The surface this binder covers on 4-phosphopantoate--beta-alanine ligase, from Acidibrevibacterium fodinaquatile, offers exposed strand edges, a greasy helical patch and a rim of arginine-bearing loops and helices. The binder is a 65-residue minibinder built around beta strands.

Target sequence: MNRRAKSGADLVYAPAISAMYPSGYATTVSVAGLSEGLCGAQRPGHFDGMATVVTKLFLQAGAESAWFGEKDYQQWLVVRRLVADLDIPVRLRAVPTVREADGLALSSRNRFLSPGERAIAPLLAEGHAVLTAARFKVEYLEIRDAETLAPCTTCHAPARVLAAVRLGSVRLIDNWPIPTAAQRA

Starting binder: GVFLLVRFKDKDGNTNVLIFEFEDEDSAVELFEFPVDDDEEFRIRIELDDDGEFKVRITRKFKKR

In silico complex, binder last:
Amino acid sequence: MNRRAKSGADLVYAPAISAMYPSGYATTVSVAGLSEGLCGAQRPGHFDGMATVVTKLFLQAGAESAWFGEKDYQQWLVVRRLVADLDIPVRLRAVPTVREADGLALSSRNRFLSPGERAIAPLLAEGHAVLTAARFKVEYLEIRDAETLAPCTTCHAPARVLAAVRLGSVRLIDNWPIPTAAQRA
Amino acid sequence: GVFLLVRFKDKDGNTNVLIFEFEDEDSAVELFEFPVDDDEEFRIRIELDDDGEFKVRITRKFKKR
């Protein structure tokens, strides 16, 4: 489905699922390793669907550069891997997470938080015990290697904190870097 | 959710796309801000209205030296 653009865009494209997966569709793109933990463990099949759709979008668009947000960091790494592995001729670029004044990652899902939930949502950056005491349901809160998502066992490699929680009915995800000595220029 | 692709040109005429998964809601707003190069920053605001139509606004800002 091709939707009208208001300003500055020459195409806005939001295909229906039936347009992306017509009857008889038989091909899947999968990225092993990076896709298997964290959100991939919580949502089986999600990253195969994402990788397949994103690959089709790259082939349809013919762009020189493609931008993806960092709020879903695992998705970002999976997309980066598939672009490299499939030799997709696109320059992949990351968009930093836009945040509200109190640090909460901007998301349309934030509108479903009650006022009380919205007040505590920025505690997502705190430790597991704080989250549980504030009635978050922690799906994961982990420190992983920033490139491979392997469990971080040293302080010499760049690392990332990744979180997924539920607050009321709303699922919140976020991530932020952990500086290391190796990050000195 | 539904994947959305927004295609636009930068100041050098290169084709760029922003790709993201839009939440499955009756109405929503997403905002992306990013530098394309040292001189140019894009702000992309995407709104899904109740009729299922996307309103996309792209603002370009040139950084003053």

Every structure and change in binding here is a computed prediction, unconfirmed by measurement. Edits are always to the binder, and the starting design is the first running best.

The first variant has methionine in place of Asn14, which rests against target Glu64, and leucine in place of Glu21, which grazes target His46 and Gln75. Set against the running best, it is predicted to be a far weaker binder. No reliable pose emerges, so neither of these polar-to-greasy edits can be singled out.

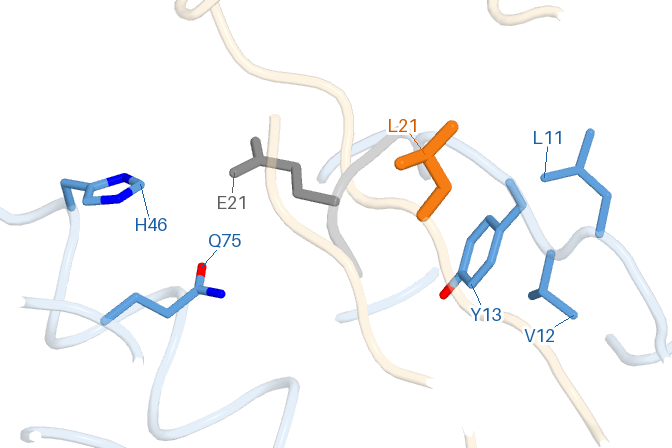
Leucine in place of Glu21 near target His46 and Gln75, with the old side chain gray, the new one orange and target residues blue. The close-ups each come from a single predicted structure, whose polar contacts are dashed; the text goes by what most predictions agree on, which may be fewer bonds.

Next is methionine in place of Phe3, a first-strand residue lying against target Met50, Val53 and Val54. This variant is expected to gain affinity, and it becomes the running best. Met3 keeps only Val53, while binder Glu23 and Glu30 lose contacts with target Arg109 and Ser108. A flexible side chain may settle more easily here, but the contacts don't explain the gain.

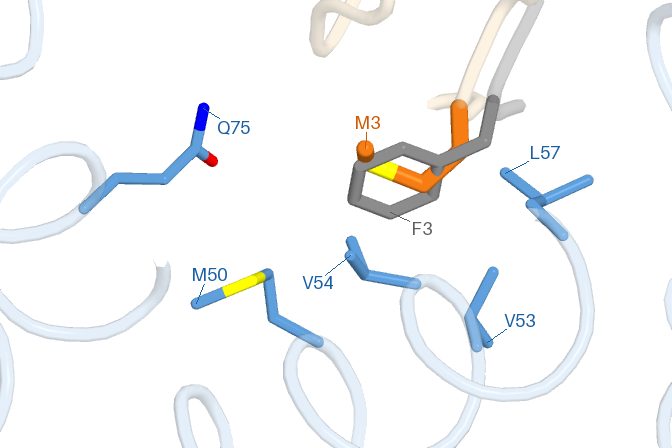
Methionine in place of Phe3, with target Met50, Val53, Val54 and Leu57.

Lysine in place of Pro35, which brushes target Trp67 and Arg93, comes with methionine in place of Ile58, which lies along the target's Ser7–Ala9 loop. The pair is worth a look, because it improves predicted binding, and both edits join Met3 in the running best. Met58 touches Ala9 and makes a backbone hydrogen bond to Ser7. Lys35 remains peripheral, but neighboring Val36 regains a backbone hydrogen bond to target Arg93. Removing proline may help the third strand, though this variant can't divide the credit.

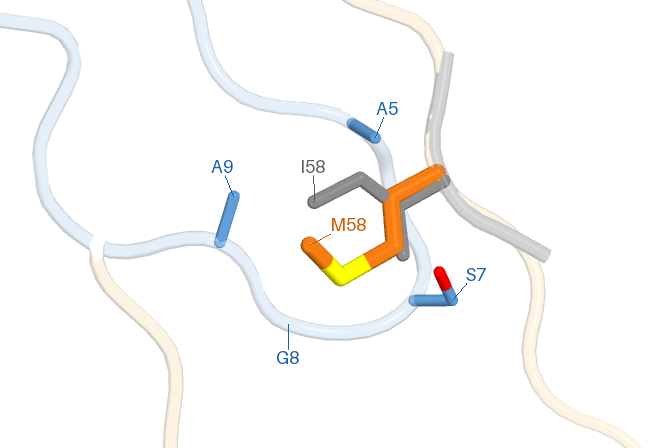
Methionine in place of Ile58, beside target Ser7, Gly8 and Ala9.

In the fifth strand, leucine goes in place of Lys55, which just reaches target Arg3. The model reports unaltered binding, so lysine stays. Leu55 finds no lasting partner, suggesting this position contributes little.

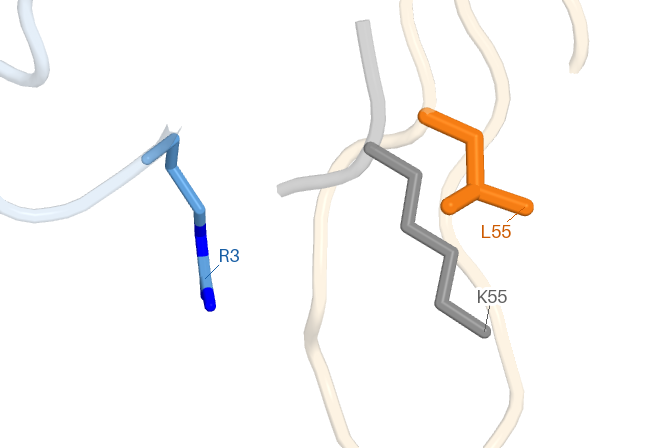
Leucine in place of Lys55, near target Arg3.

Isoleucine in place of Met58 reverses an earlier edit, at the residue touching target Ser7 and Ala9. Against the running best, this variant is modelled as an equivalent binder, and methionine stays. Ile58 keeps Ala9 without the Ser7 hydrogen bond. That points to the edit at position 35 as the likelier source of the earlier gain.

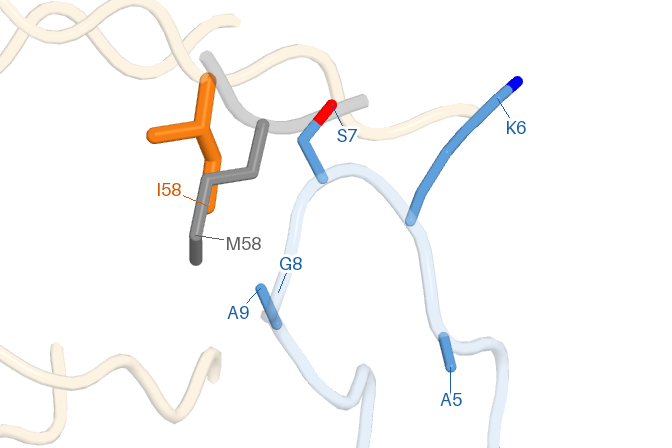
Isoleucine in place of Met58, along the target loop from Ala5 to Ala9.

Another variant puts leucine in place of Val6, which skims target Ala9 and Leu11, and tyrosine in place of Arg7, which pairs backbones with target Asp10 and Leu11 and forms a salt bridge to Asp10. It is expected to lose affinity. Leu6 sits more snugly and Tyr7 reaches target Val12 and Ala61, but the salt bridge and Leu11 backbone bond disappear, as does binder Ile19's contact with target Leu57. The lost charge pair is a plausible, unisolated cause.

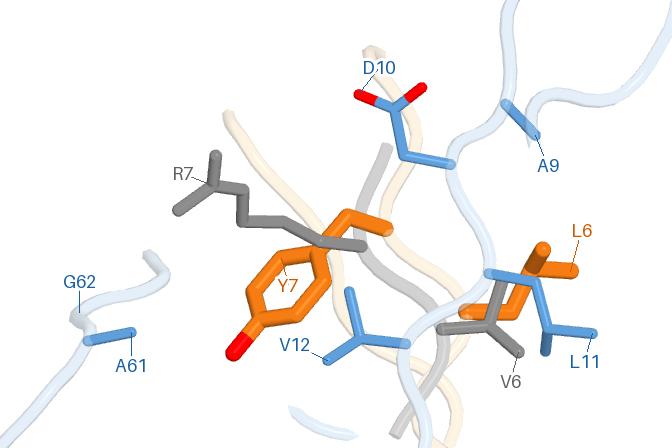
Tyrosine in place of Arg7 and leucine in place of Val6, with target Ala9, Asp10, Leu11, Val12 and Ala61.

Tyrosine in place of Leu4, which rests on target Ala14, arrives with histidine in place of Phe54, which grazes the same alanine. The combination merits attention because it impairs predicted binding. Tyr4 keeps Ala14, His54 only brushes target Arg3, and binder Glu23 and Asp24 gain salt bridges to target Lys71 and Arg111. Perhaps the more polar side chains suit the alanine's surroundings less well.

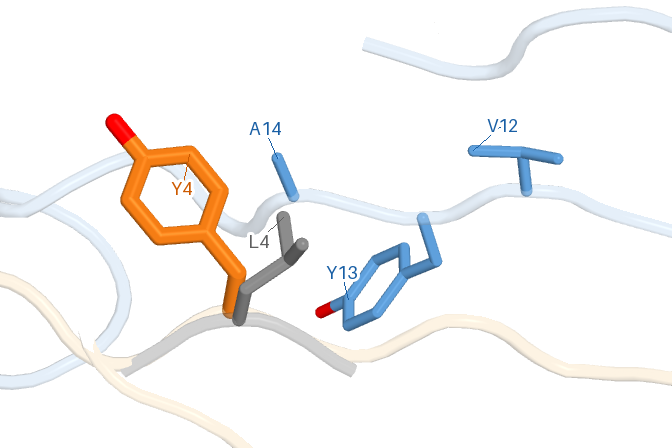
Tyrosine in place of Leu4, beside target Val12, Tyr13 and Ala14.

Now tyrosine goes in place of Phe34, a third-strand ring nestled against target Trp67 and Val95. The model's output is sharply impaired binding. Tyr34 holds Trp67 but loses Val95. Since only a hydroxyl is added, this greasy spot probably lacks either room or a hydrogen-bonding partner for it.

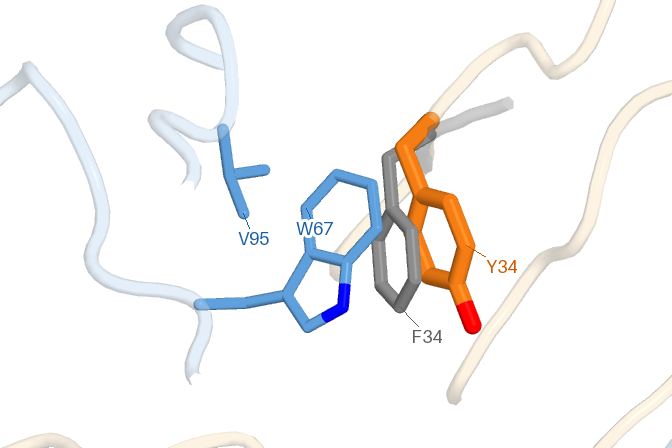
Tyrosine in place of Phe34, with target Trp67 and Val95.

Asparagine in place of Arg7, the partner of target Asp10 and Leu11, is paired with leucine in place of Val36, which contacts target Trp67 and Arg93. This variant is predicted to bind more weakly than the running best. Leu36 preserves valine's contacts, whereas Asn7 keeps only the Leu11 backbone bond, and binder Met58 releases target Ser7. Both replacements of Arg7 forfeit the salt bridge, which strengthens the case for arginine, although each has a companion edit.

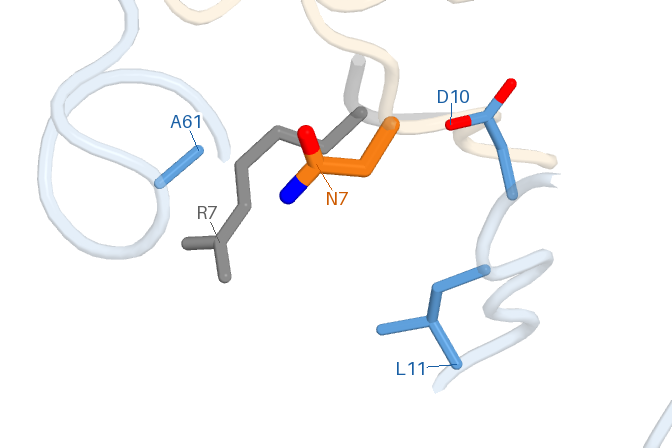
Asparagine in place of Arg7, with target Asp10, Leu11 and Ala61.

In a binder loop, tyrosine goes in place of Glu23, which forms salt bridges to target Arg43 and Arg109. The variant is expected to keep the affinity of the running best, and it isn't carried forward. Tyr23 merely skims target Arg43, His46 and Asp72. Charge pairs at the rim compete with water, which may be why these seem dispensable.

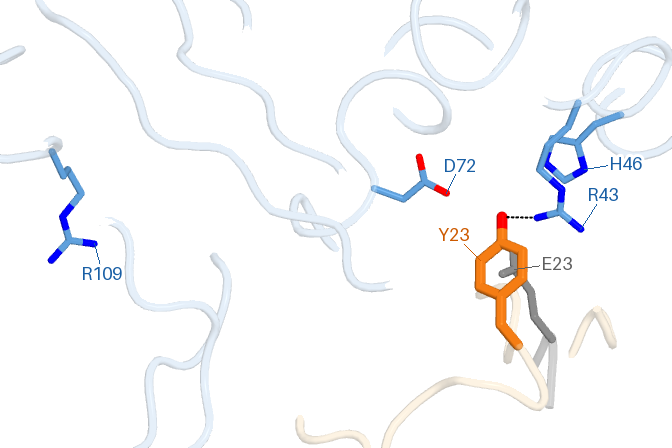
Tyrosine in place of Glu23, among target Arg43, His46, Asp72 and Arg109.

Phenylalanine in place of Gly1, at the binder's tip beside target Ile17, comes with leucine in place of Lys35, lightly touching target Trp67 and Arg93. The pair is worth examining because it greatly impairs modelled binding. Phe1 lands on target His46, Gly49, Met50 and Val53, but the pose shifts, leaving Leu35 near target Ser7. Binder Glu33, Val36 and Met58 lose their holds on target Val98, Arg93 and Ser7. Either edit could be responsible.

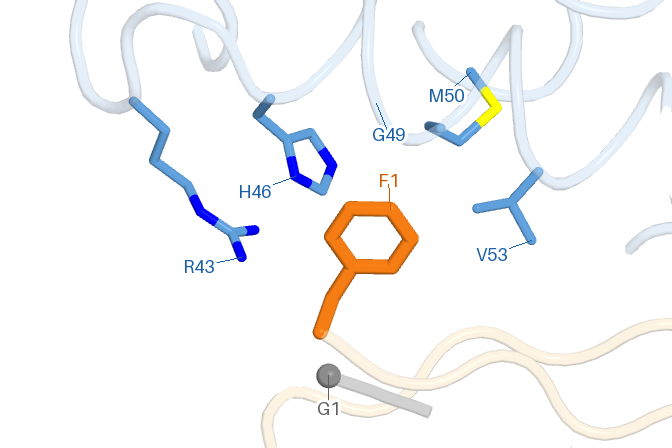
Phenylalanine in place of Gly1, with target His46, Gly49, Met50 and Val53.

Tryptophan in place of Met3, which touches target Val53, accompanies asparagine in place of Glu53, a binder residue with no consistent target contact. The model returns unaltered binding, and neither edit is kept. Trp3 spreads across target Met50, Val53, Val54 and Leu57, Asn53 stays unengaged, and binder Met58 loses its Ser7 bond. The patch evidently has room for a large ring, so bulk alone can't explain phenylalanine's poorer showing.

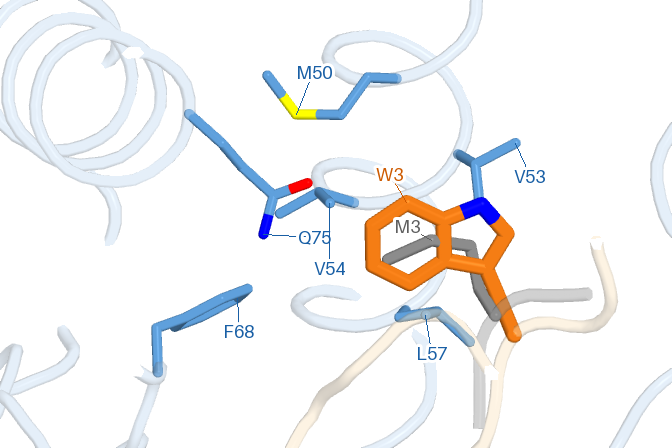
Tryptophan in place of Met3, with target Met50, Val53, Val54, Leu57 and Phe68.

Back in the first strand, isoleucine goes in place of Leu5, which pairs backbones with target Tyr13 and leans on target Leu57, and glutamine in place of Phe8, which grazes target Gly8, Ala9, Asp10 and Trp67. Set against the running best, this is a far weaker binder by prediction. The model finds no dependable pose. Altered branching or the lost ring might unsettle the strand, but there are no contacts to judge by.

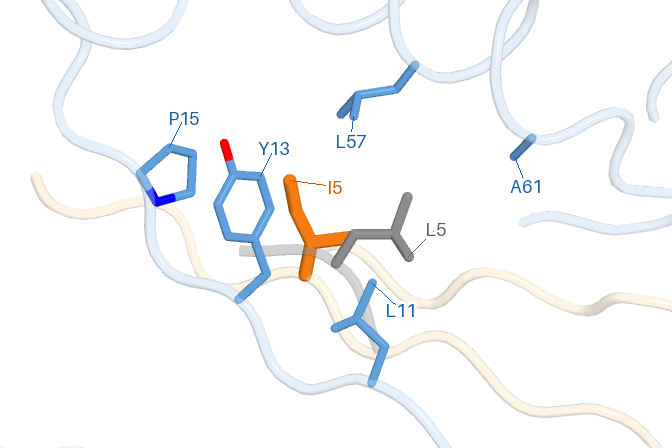
Isoleucine in place of Leu5, with target Leu11, Tyr13 and Leu57.

Leucine in place of Phe8 probes that ring, and its light contact with target Gly8–Asp10 and Trp67, separately. The variant is expected to lose affinity. Leu8 brushes only Ala9 and Asp10, and binder Met58 loses its Ser7 bond, although the binder gains contacts with target Ser108 and Arg111. Phenylalanine may matter for bracing the binder's own sheet.

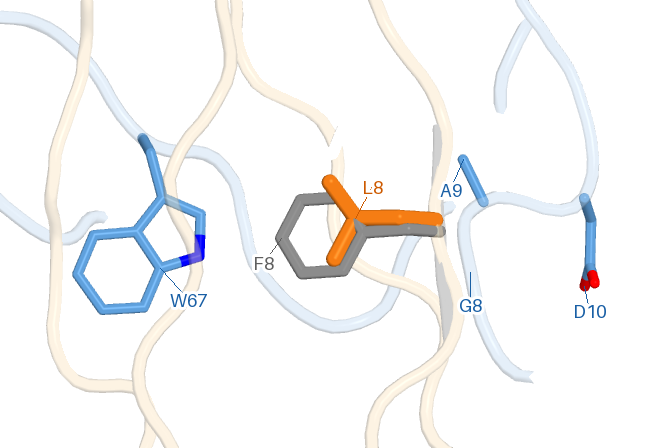
Leucine in place of Phe8, with target Gly8, Ala9, Asp10 and Trp67.

Tryptophan in place of Met3, at target Val53, returns alongside isoleucine in place of Met58, at target Ser7 and Ala9. The combination is instructive because it doesn't move predicted binding, and both methionines stay. Trp3 again covers the helical patch, Ile58 rests on Ser7 and Ala9, and binder Asn14 loses target Glu64. Broader coverage apparently buys little here.

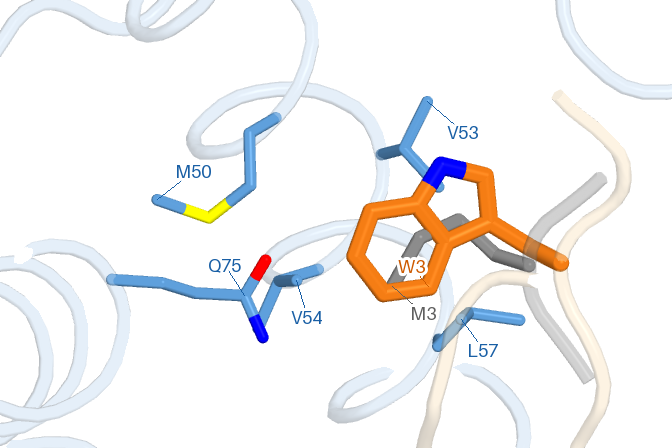
Tryptophan in place of Met3, against target Met50, Val53, Val54 and Leu57.

The overall best carries Met3, Lys35 and Met58. It has a confidently modelled interface and is predicted to bind better than the start.

Final binder: GVMLLVRFKDKDGNTNVLIFEFEDEDSAVELFEFKVDDDEEFRIRIELDDDGEFKVRMTRKFKKR

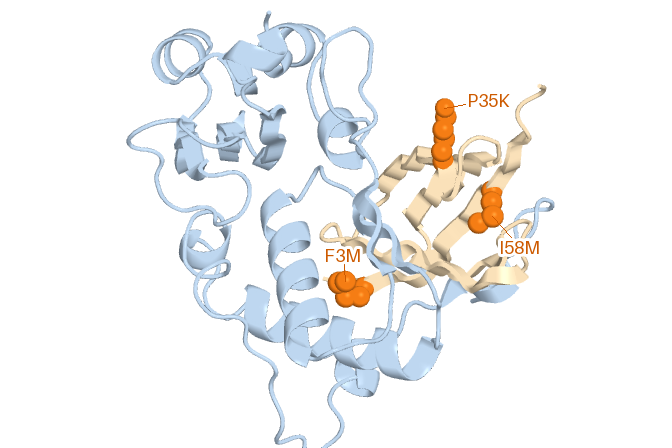
The final complex, with the target pale blue, the binder pale orange and side chains that differ from the start as orange spheres.

The predictions favor a binder that pairs with the target's strand edges: binder Leu5 and Arg7 along target Asp10–Tyr13, and binder Thr15, Val17 and Ile19 along target Glu64–Trp67, though those second-strand positions go untested. They favor nonpolar side chains toward target Leu57, Phe34 against target Trp67 and Val95, and phenylalanine at binder position 8. Arginine at 7, facing target Asp10, and lysine rather than proline at 35 also look helpful, on less direct evidence.

Binder position 3 does well with methionine or, apparently, tryptophan, and 58 with methionine or isoleucine, while 23 and 55 tolerate losing their charge. The predictions argue against a hydroxyl on Phe34, a smaller residue at 8 and, more tentatively, added polarity beside target Ala14 or new greasy contacts that come at the price of a shifted pose.